Side-chain swaps in a minibinder against a DUF3347 domain-containing protein

The starting design was an 80-residue minibinder that laid two helices against a mostly loop-built surface of its target, a DUF3347 domain-containing protein from a Thermoanaerobaculia bacterium. All structures and outcomes here are computed predictions, and none was checked by experiment.

Target sequence: MTPIPISPRCTTNPTERRLPMMIRKVLIPALLLFAGTAARAEQTPPPPDALFAVYDEIHDELAADRVAGVTAAASRLAALANAASEGANGAYVEVFQAAKKLDGEELEPLRTSFAELSRAMAGLAKASGFTGTQLYHCPMVKAYWLQPTSDTAVANPYYGSSMSKCGSRVNGID

Starting binder sequence: QEEEEEDEEDEEIYEEAKREAKKAYEDDMQQQLRENPDPEDREEIERKFREEYDENFQQYYEHKKRKRREERRRRRRRRR

This is the structural model for those sequences.
Amino acid sequence: MTPIPISPRCTTNPTERRLPMMIRKVLIPALLLFAGTAARAEQTPPPPDALFAVYDEIHDELAADRVAGVTAAASRLAALANAASEGANGAYVEVFQAAKKLDGEELEPLRTSFAELSRAMAGLAKASGFTGTQLYHCPMVKAYWLQPTSDTAVANPYYGSSMSKCGSRVNGID
Amino acid sequence: QEEEEEDEEDEEIYEEAKREAKKAYEDDMQQQLRENPDPEDREEIERKFREEYDENFQQYYEHKKRKRREERRRRRRRRR
């Protein structure tokens, strides 16, 4: 009877594996430039991911019960959508018009306009084939919004902290 | 007096919140069942909506109470 003592090996080797993968997808805007866009801008509308990044800023503020910066972000979103609408894509026109309605400083009217903007953004995702966003719906407020597919938590922008988890992933607007 | 009156109002808000939340979650669940007729999906859809209702009902009730009290304070300020 010779029980071999089990010597636990050193198990303290969990090196945090941080792969600095791609956090610097920084487009170089500067190269600007020159002389105005003599090359015609008509062929390449802004990529949808730039519009969704600004939309996500607005979403995050409203989900946190905040209004600071919402109107400025909405103006940036409208400008991006307007630049793209020269290509005659109706989804960008809808985003432009909806973003312009986020023009006050009161939380409830901004959330009301954000619901319209969210529907327009869902239409843009569908029309452009953008897949980096996921559609949500809350039965209690009866409204839609989008969050990046990388998000792990529901963040309801209409209720904010009052009911932040009210929302389910859905496939389309009915 | 005032305490009893507030308790009765809270009970009314509770029953109203219950009706509203049940209707909203049931309507949404029934729509999902119509769009996903696969029997394997049915149980998951029903479980999901029951869980979402259970997670959110108490917060909805507190939200309604807060909004009603907020409106009452606004009315008192206007009368002054």

Below, residues numbered above 100 belong to the target and the rest to the binder. On the first helix, Ala21, Ala24, Tyr25 and Asp28 gathered around the target's Pro139 and Met140, while Gln31 hydrogen-bonded to Asp174. The second helix followed the loop from Tyr159 to Ser168: Asn56 rested on Met163 and Cys166, Tyr60 on Met140 and Met163, and His63 on Tyr159 and Ser162. Glu52 and Arg66 made hydrogen bonds to Ser168 and Ser162, respectively. Each mutant was built on the baseline, the best design up to that point, and compared with it.

1. The first mutant changed aspartate 28 to glutamate, glutamine 59 to aspartate and histidine 63 to tyrosine. Asp28 had rested on Pro139, Gln59 had grazed Ser162 through Ser164, and His63 had lain against Tyr159 and Ser162. Predicted affinity increased, and this became the baseline. Glu28 kept Pro139 and added a hydrogen bond to His137, plausibly thanks to its extra methylene. Tyr63 lay against Tyr159, and Asp59 remained peripheral. No swap could be credited alone.

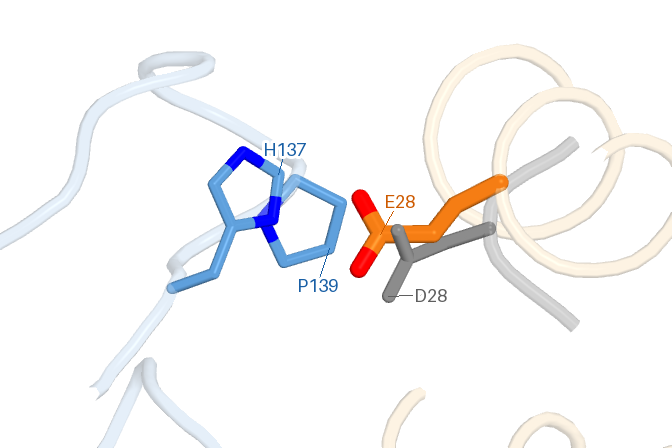
Aspartate 28 to glutamate beside His137 and Pro139, with the old side chain gray, the new one orange and target residues blue. Only one of the repeated predictions is pictured each time, with dashes for its possible hydrogen bonds; the discussion ignores those that don't recur across predictions.

2. Next came glutamate 35 to leucine, lysine 48 to glutamine and tyrosine 63 to glutamine. Glu35 had sat near the like-charged Asp174, Lys48 had brushed Ser168 and Arg169, and Tyr63 had touched Tyr159. The mutant ranked lower and was dropped. Leu35 hardly reached Gly172, Gln48 stayed marginal, and Gln63 contacted Tyr159 and Ser162. Gln31 met Asp174, but Arg66 lost its bond to Ser162. That loss, or giving up the aromatic ring, may have outweighed the relief from charge repulsion.

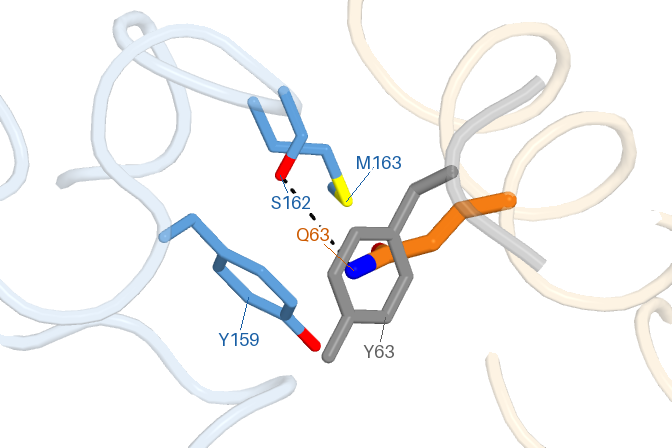
Tyrosine 63 to glutamine, with the target's Tyr159, Ser162 and Met163.

3. This mutant combined glutamate 20 to glycine, glutamate 28 to aspartate and glutamate 35 to arginine. Glu20 had skimmed Met140, Glu28 had engaged His137 and Pro139, and Glu35 had faced Asp174. It came out behind in the prediction. Arg35 formed a salt bridge with Asp174, but Asp28 no longer reached His137 and Gly20 made no lasting contact. The shorter acid and a helix-weakening glycine probably cost more than the bridge returned.

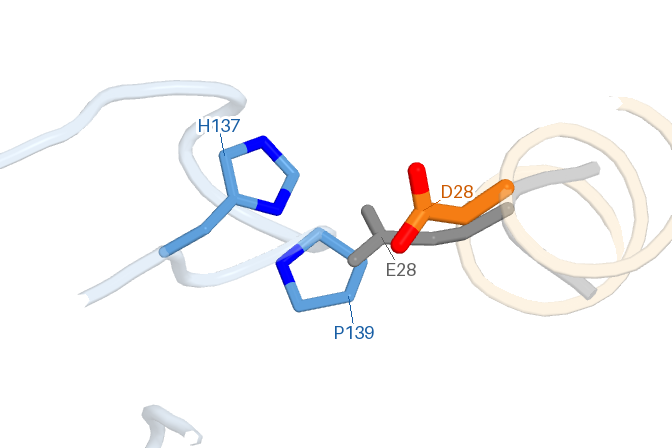
Glutamate 28 to aspartate, with the target's His137 and Pro139.

4. The swaps here were tyrosine 25 to alanine, glutamate 35 to tyrosine and asparagine 56 to histidine. Tyr25 had covered Pro139 and Met140, Glu35 had neighboured Asp174, and Asn56 had touched Met163 and Cys166, bonding to the cysteine's backbone. Predicted affinity decreased sharply. The binder could not be placed reliably, so new contacts were unknown. Stripping a large hydrophobic side chain and disturbing a backbone hydrogen bond were both plausible causes.

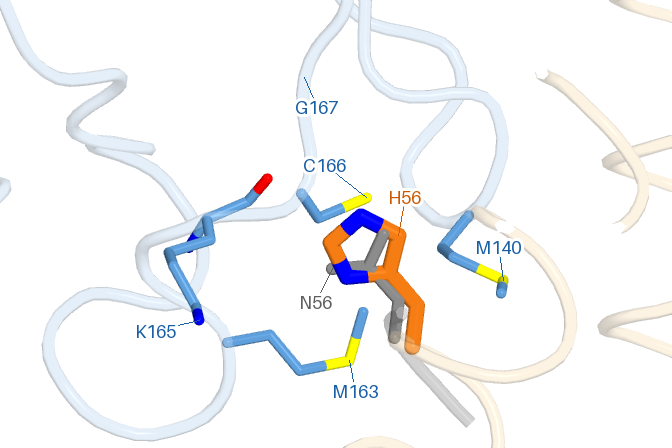
Asparagine 56 to histidine, with the target's Met140, Met163, Lys165, Cys166 and Gly167.

5. Glutamine 31 to lysine, glutamate 35 to arginine and phenylalanine 49 to tyrosine were made together. In the baseline, neither Gln31 nor Phe49 held a stable target contact, and Glu35 still lay near Asp174. The mutant ranked higher and became the baseline. Lys31 and Arg35 both formed salt bridges with Asp174, and Arg35 also bonded to the Gly172 backbone. Tyr49 grazed Pro139, Ser168 and Val170, while Lys48 gained hydrogen bonds to Ser168 and the Arg169 backbone. Turning repulsion into attraction likely helped, although Glu28 now sat near Asp174, and mutant 3 had shown that Arg35 did not guarantee a gain.

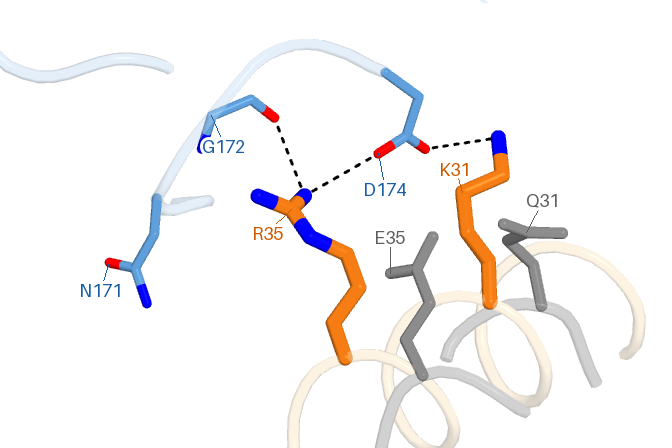
Glutamate 35 to arginine and glutamine 31 to lysine, with the target's Asn171, Gly172 and Asp174.

6. Aspartate 27 to glutamate and arginine 80 to glutamine altered residues with no persistent target contact. Predicted affinity was essentially unchanged, and the baseline stood. Glu27 formed a salt bridge with Lys142 as the binder shifted position, while Gln80 stayed free. An exposed ion pair may be worth little, because water already solvates both charges well.

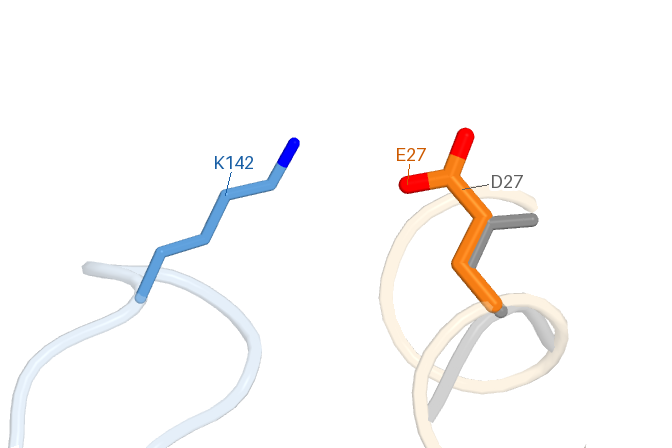
Aspartate 27 to glutamate, with the target's Lys142.

7. This mutant carried glutamate 20 to serine, alanine 21 to glycine, arginine 35 to histidine and glutamate 52 to alanine. Glu20 had been free, Ala21 had touched Met140, Arg35 had held Gly172 and Asp174, and Glu52 had bonded to Ser168. It fell far behind in the prediction, with no trustworthy binding position. Shrinking side chains across the site probably removed too much contact at once, and glycine may have loosened the helix.

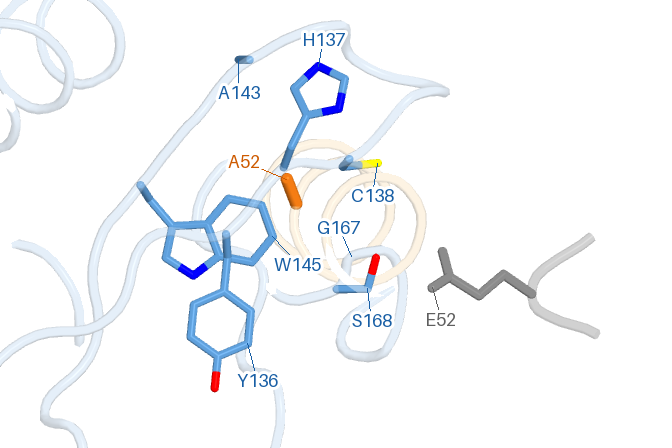
Glutamate 52 to alanine, with the mutant laid onto the earlier design's pose near the target's Tyr136, His137, Cys138, Ala143, Trp145, Gly167 and Ser168.

8. Alanine 21 to tryptophan and alanine 24 to valine accompanied aspartate 59 to asparagine. Both alanines had touched Met140, Ala24 also Pro139, and Asp59 had brushed Ser162 and Met163. The mutant ranked much lower. Trp21 and Val24 kept the same partners, and Asn59 met Met163. Elsewhere, Lys48 lost its bond to Ser168, Asn56 left Met163, and a salt bridge from Lys67 to Glu108 disappeared. A rigid indole or a branched valine may have crowded this close approach and disturbed the second helix.

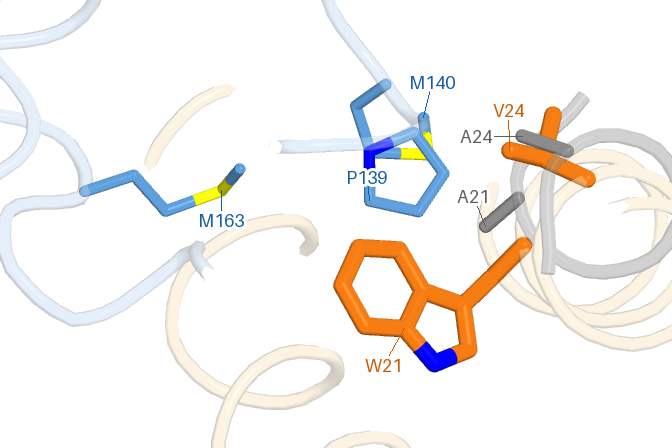
Alanine 24 to valine and alanine 21 to tryptophan, with the target's Pro139, Met140 and Met163.

9. Alanine 24 to valine was then combined with aspartate 59 to leucine, tyrosine 63 to methionine and lysine 67 to tyrosine. Ala24 had sat on Pro139 and Met140, Asp59 near Ser162 and Met163, and Tyr63 on Tyr159, while Lys67 had paired with Glu108. Predicted affinity decreased steeply, and no dependable complex emerged. Val24, shared with mutant 8, was a suspect, since β-branched residues suit helices poorly, but it was never tested alone.

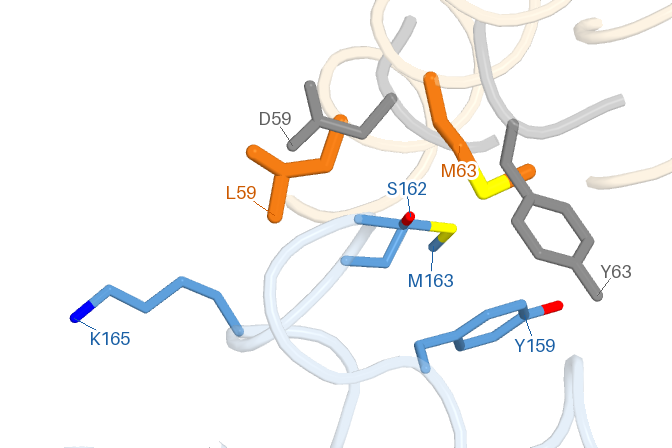
Tyrosine 63 to methionine and aspartate 59 to leucine, with the target's Tyr159, Ser162, Met163 and Lys165.

10. The swaps were glutamate 28 to aspartate, arginine 35 to glutamate, aspartate 59 to glutamine and tyrosine 61 to phenylalanine. Glu28 had touched His137 and Pro139, Arg35 had held Gly172 and Asp174, Asp59 had been marginal, and Tyr61 free. This mutant ranked far lower. The binder shifted, Asp28 lost His137, Glu35 put negative charge beside Asp174, and Lys48 released the Arg169 backbone. Contacts at 59 and 61 were unchanged, so the shortened acid and reversed charge seemed the likelier causes.

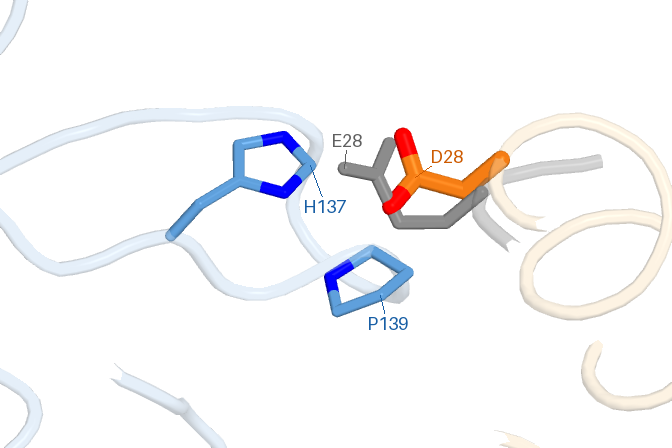
Glutamate 28 to aspartate, shown beside the target's His137 and Pro139.

11. Tyrosine 25 to methionine and glutamate 52 to methionine replaced the ring on Pro139 and Met140 and the hydrogen-bond partner of Ser168. The mutant came out about level in the prediction and was not kept. Met25 covered the same residues, Met52 lay on Pro139 and Gly167, and Tyr49 settled against Pro139. Lys48 still touched Ser168 but no longer bonded to it. Added nonpolar contact apparently balanced the lost hydrogen bonds.

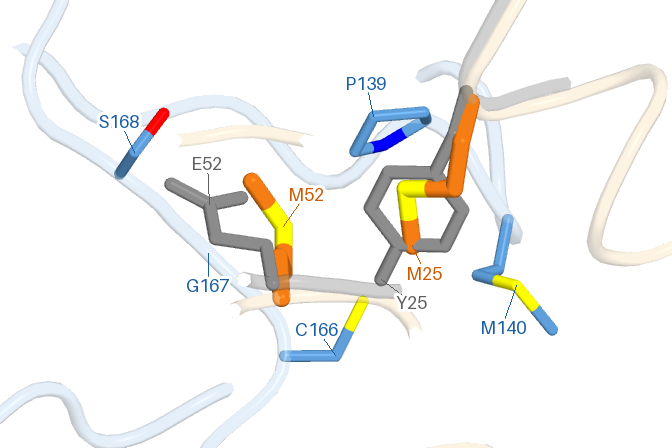
Glutamate 52 to methionine and tyrosine 25 to methionine, with the target's Pro139, Met140, Cys166, Gly167 and Ser168.

12. Aspartate 7 to glutamate, away from the interface, was paired with alanine 21 to methionine, at a position touching Met140. Predicted affinity increased, giving a new baseline. Met21 lay on Met140 and Glu7 stayed free. Lys48 and Glu55 settled against Ser168 and Lys165, respectively, Glu28 was no longer close to Asp174, and the Lys67 bridge to Glu108 was lost. Flexible methionine probably filled space that tryptophan may have overfilled, though Glu7 could also have steadied the helix.

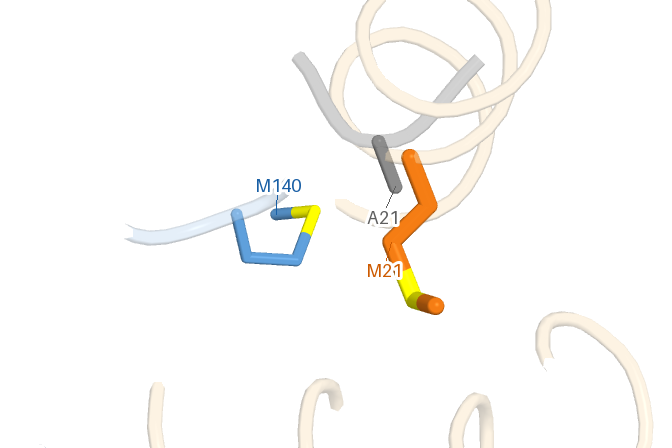
Alanine 21 to methionine, with the target's Met140.

13. This mutant changed lysine 48 to arginine, tyrosine 49 to glutamine and asparagine 56 to aspartate. Lys48 had engaged Ser168 and the Arg169 backbone, Tyr49 had grazed Pro139, Ser168 and Val170, and Asn56 had bonded to the backbone of Lys165 and Cys166. It came out far behind in the prediction. Arg48 and Gln49 held no stable contact, Glu28 left His137, and Glu55 no longer lay against Lys165. Asp56 touched Met163 and Cys166 without the backbone bonds, perhaps because a carboxylate cannot donate hydrogen bonds as an amide can.

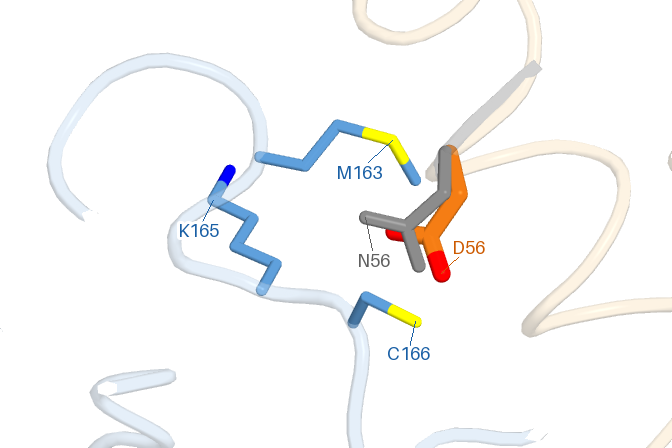
Asparagine 56 to aspartate, with the target's Met163, Lys165 and Cys166.

14. Glutamate 28 to tyrosine, glutamate 52 to histidine, glutamate 55 to tyrosine and asparagine 56 to valine came together. Glu28 had touched His137 and Pro139, Glu52 had bonded to Ser168, Glu55 had paired with Lys165, and Asn56 had held the loop backbone. Predicted affinity decreased greatly, and the binder's placement was uncertain. Valine has no side-chain hydrogen-bonding group and the new rings added bulk, but the cause could not be isolated.

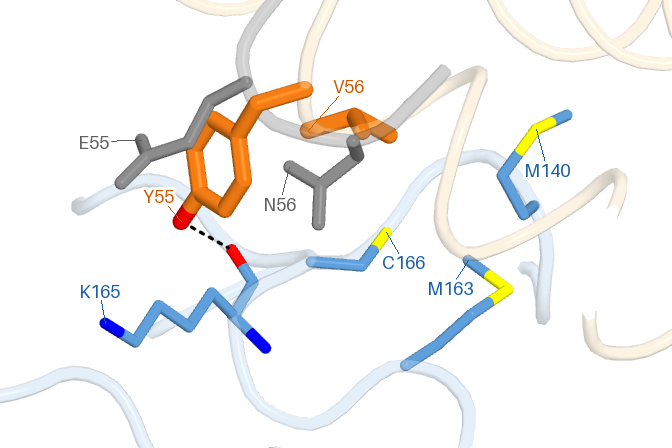
Asparagine 56 to valine and glutamate 55 to tyrosine, with the target's Met140, Met163, Lys165 and Cys166.

15. Glutamate 52 to arginine, glutamate 55 to methionine and asparagine 56 to glutamine altered the respective partners of Ser168, Lys165 and the Lys165–Cys166 backbone. The mutant ranked far lower. Arg52 bonded to Ser168 and the Arg169 backbone, both of which Lys48 lost. Met55 made no lasting contact, and Gln56 kept the backbone bond to Lys165 but not to Cys166. Arg66 switched to the Ser162 backbone, and Tyr63 gained Met163. The longer amide may have fitted poorly, and the missing salt bridge probably hurt too.

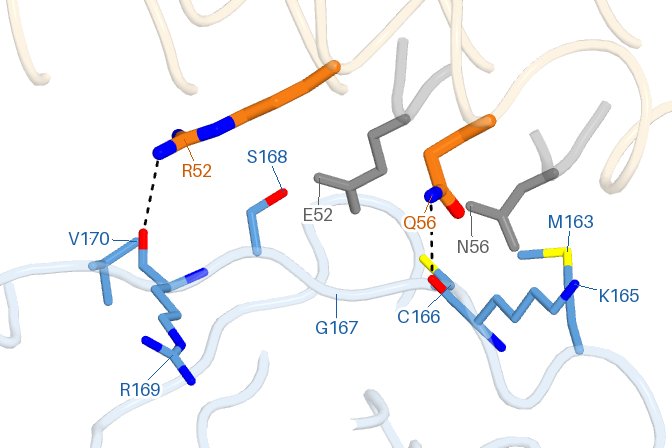
Asparagine 56 to glutamine and glutamate 52 to arginine, with the target's Met163 and Lys165 through Val170.

16. This mutant combined tyrosine 25 to methionine, aspartate 27 to glutamate, arginine 42 to histidine and glutamate 52 to methionine. Tyr25 had covered Pro139 and Met140, Glu52 had bonded to Ser168, and the other two had been free. It came out ahead in the prediction and was kept. Met25 retained its partners, Met52 spread over Pro139 and Cys166 through Ser168, and Glu55 no longer lay against Lys165. Glu27 and His42 made no stable contact. The same methionines had been neutral in mutant 11, so the gain may have depended on nearby Met21 or on the swaps outside the interface. The contacts did not settle this.

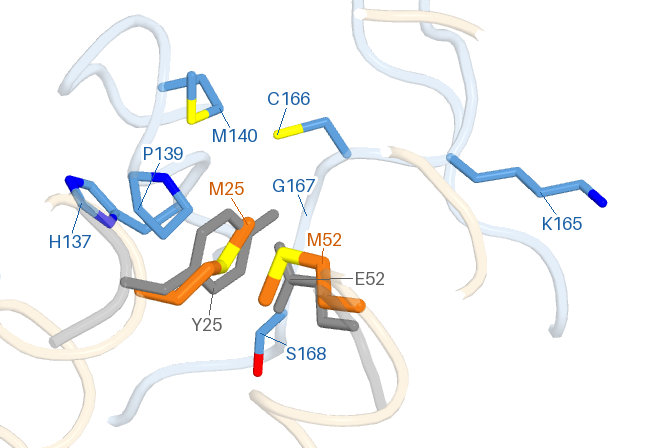
Glutamate 52 to methionine and tyrosine 25 to methionine, with the target's His137, Pro139, Met140 and Lys165 through Ser168.

Mutant 16 was the best design overall. It carried the swaps of mutants 1, 5, 12 and 16, ranked far higher than the start, and had a confidently predicted interface.

Final binder sequence: QEEEEEEEEDEEIYEEAKREMKKAMEEEMQKQLRRNPDPEDHEEIERKYREMYDENFQDYYEYKKRKRREERRRRRRRRR

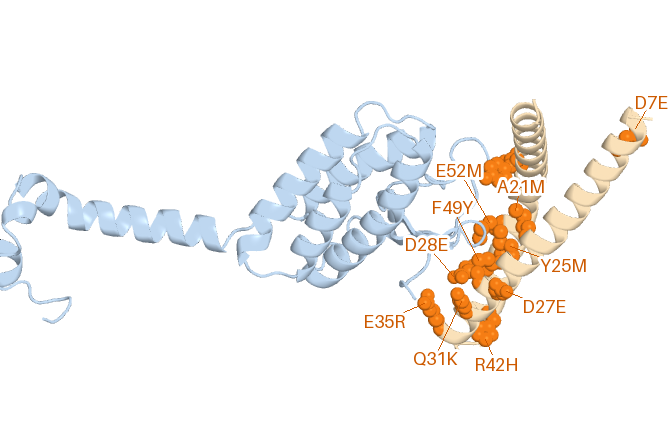
The whole final complex, with the target pale blue, the binder pale orange and side chains that differ from the start as orange spheres.

For this target, the predictions favored hydrophobic cover over Pro139 and Met140: flexible methionines at binder positions 21, 25 and 52, a small alanine at 24, and tyrosines at 49 and 60. Tyrosine at 25 and glutamate at 52 were workable alternatives. Around that core, they favored glutamate at 28, long enough to reach His137, and lysine at 31 and arginine at 35 facing Asp174. Along the second helix, they favored asparagine at 56 for the Lys165–Cys166 backbone and tyrosine at 63 against Tyr159, with Asp59 on Met163 and Arg66 bonded to Ser162.

The predictions disfavored mutants with glycine in the first helix, tryptophan at 21, valine at 24, alanine at 25, aspartate at 28 or an acid at 35, and every mutant that replaced Asn56 ranked far lower. Because swaps always came in groups, these preferences were inferred from combinations.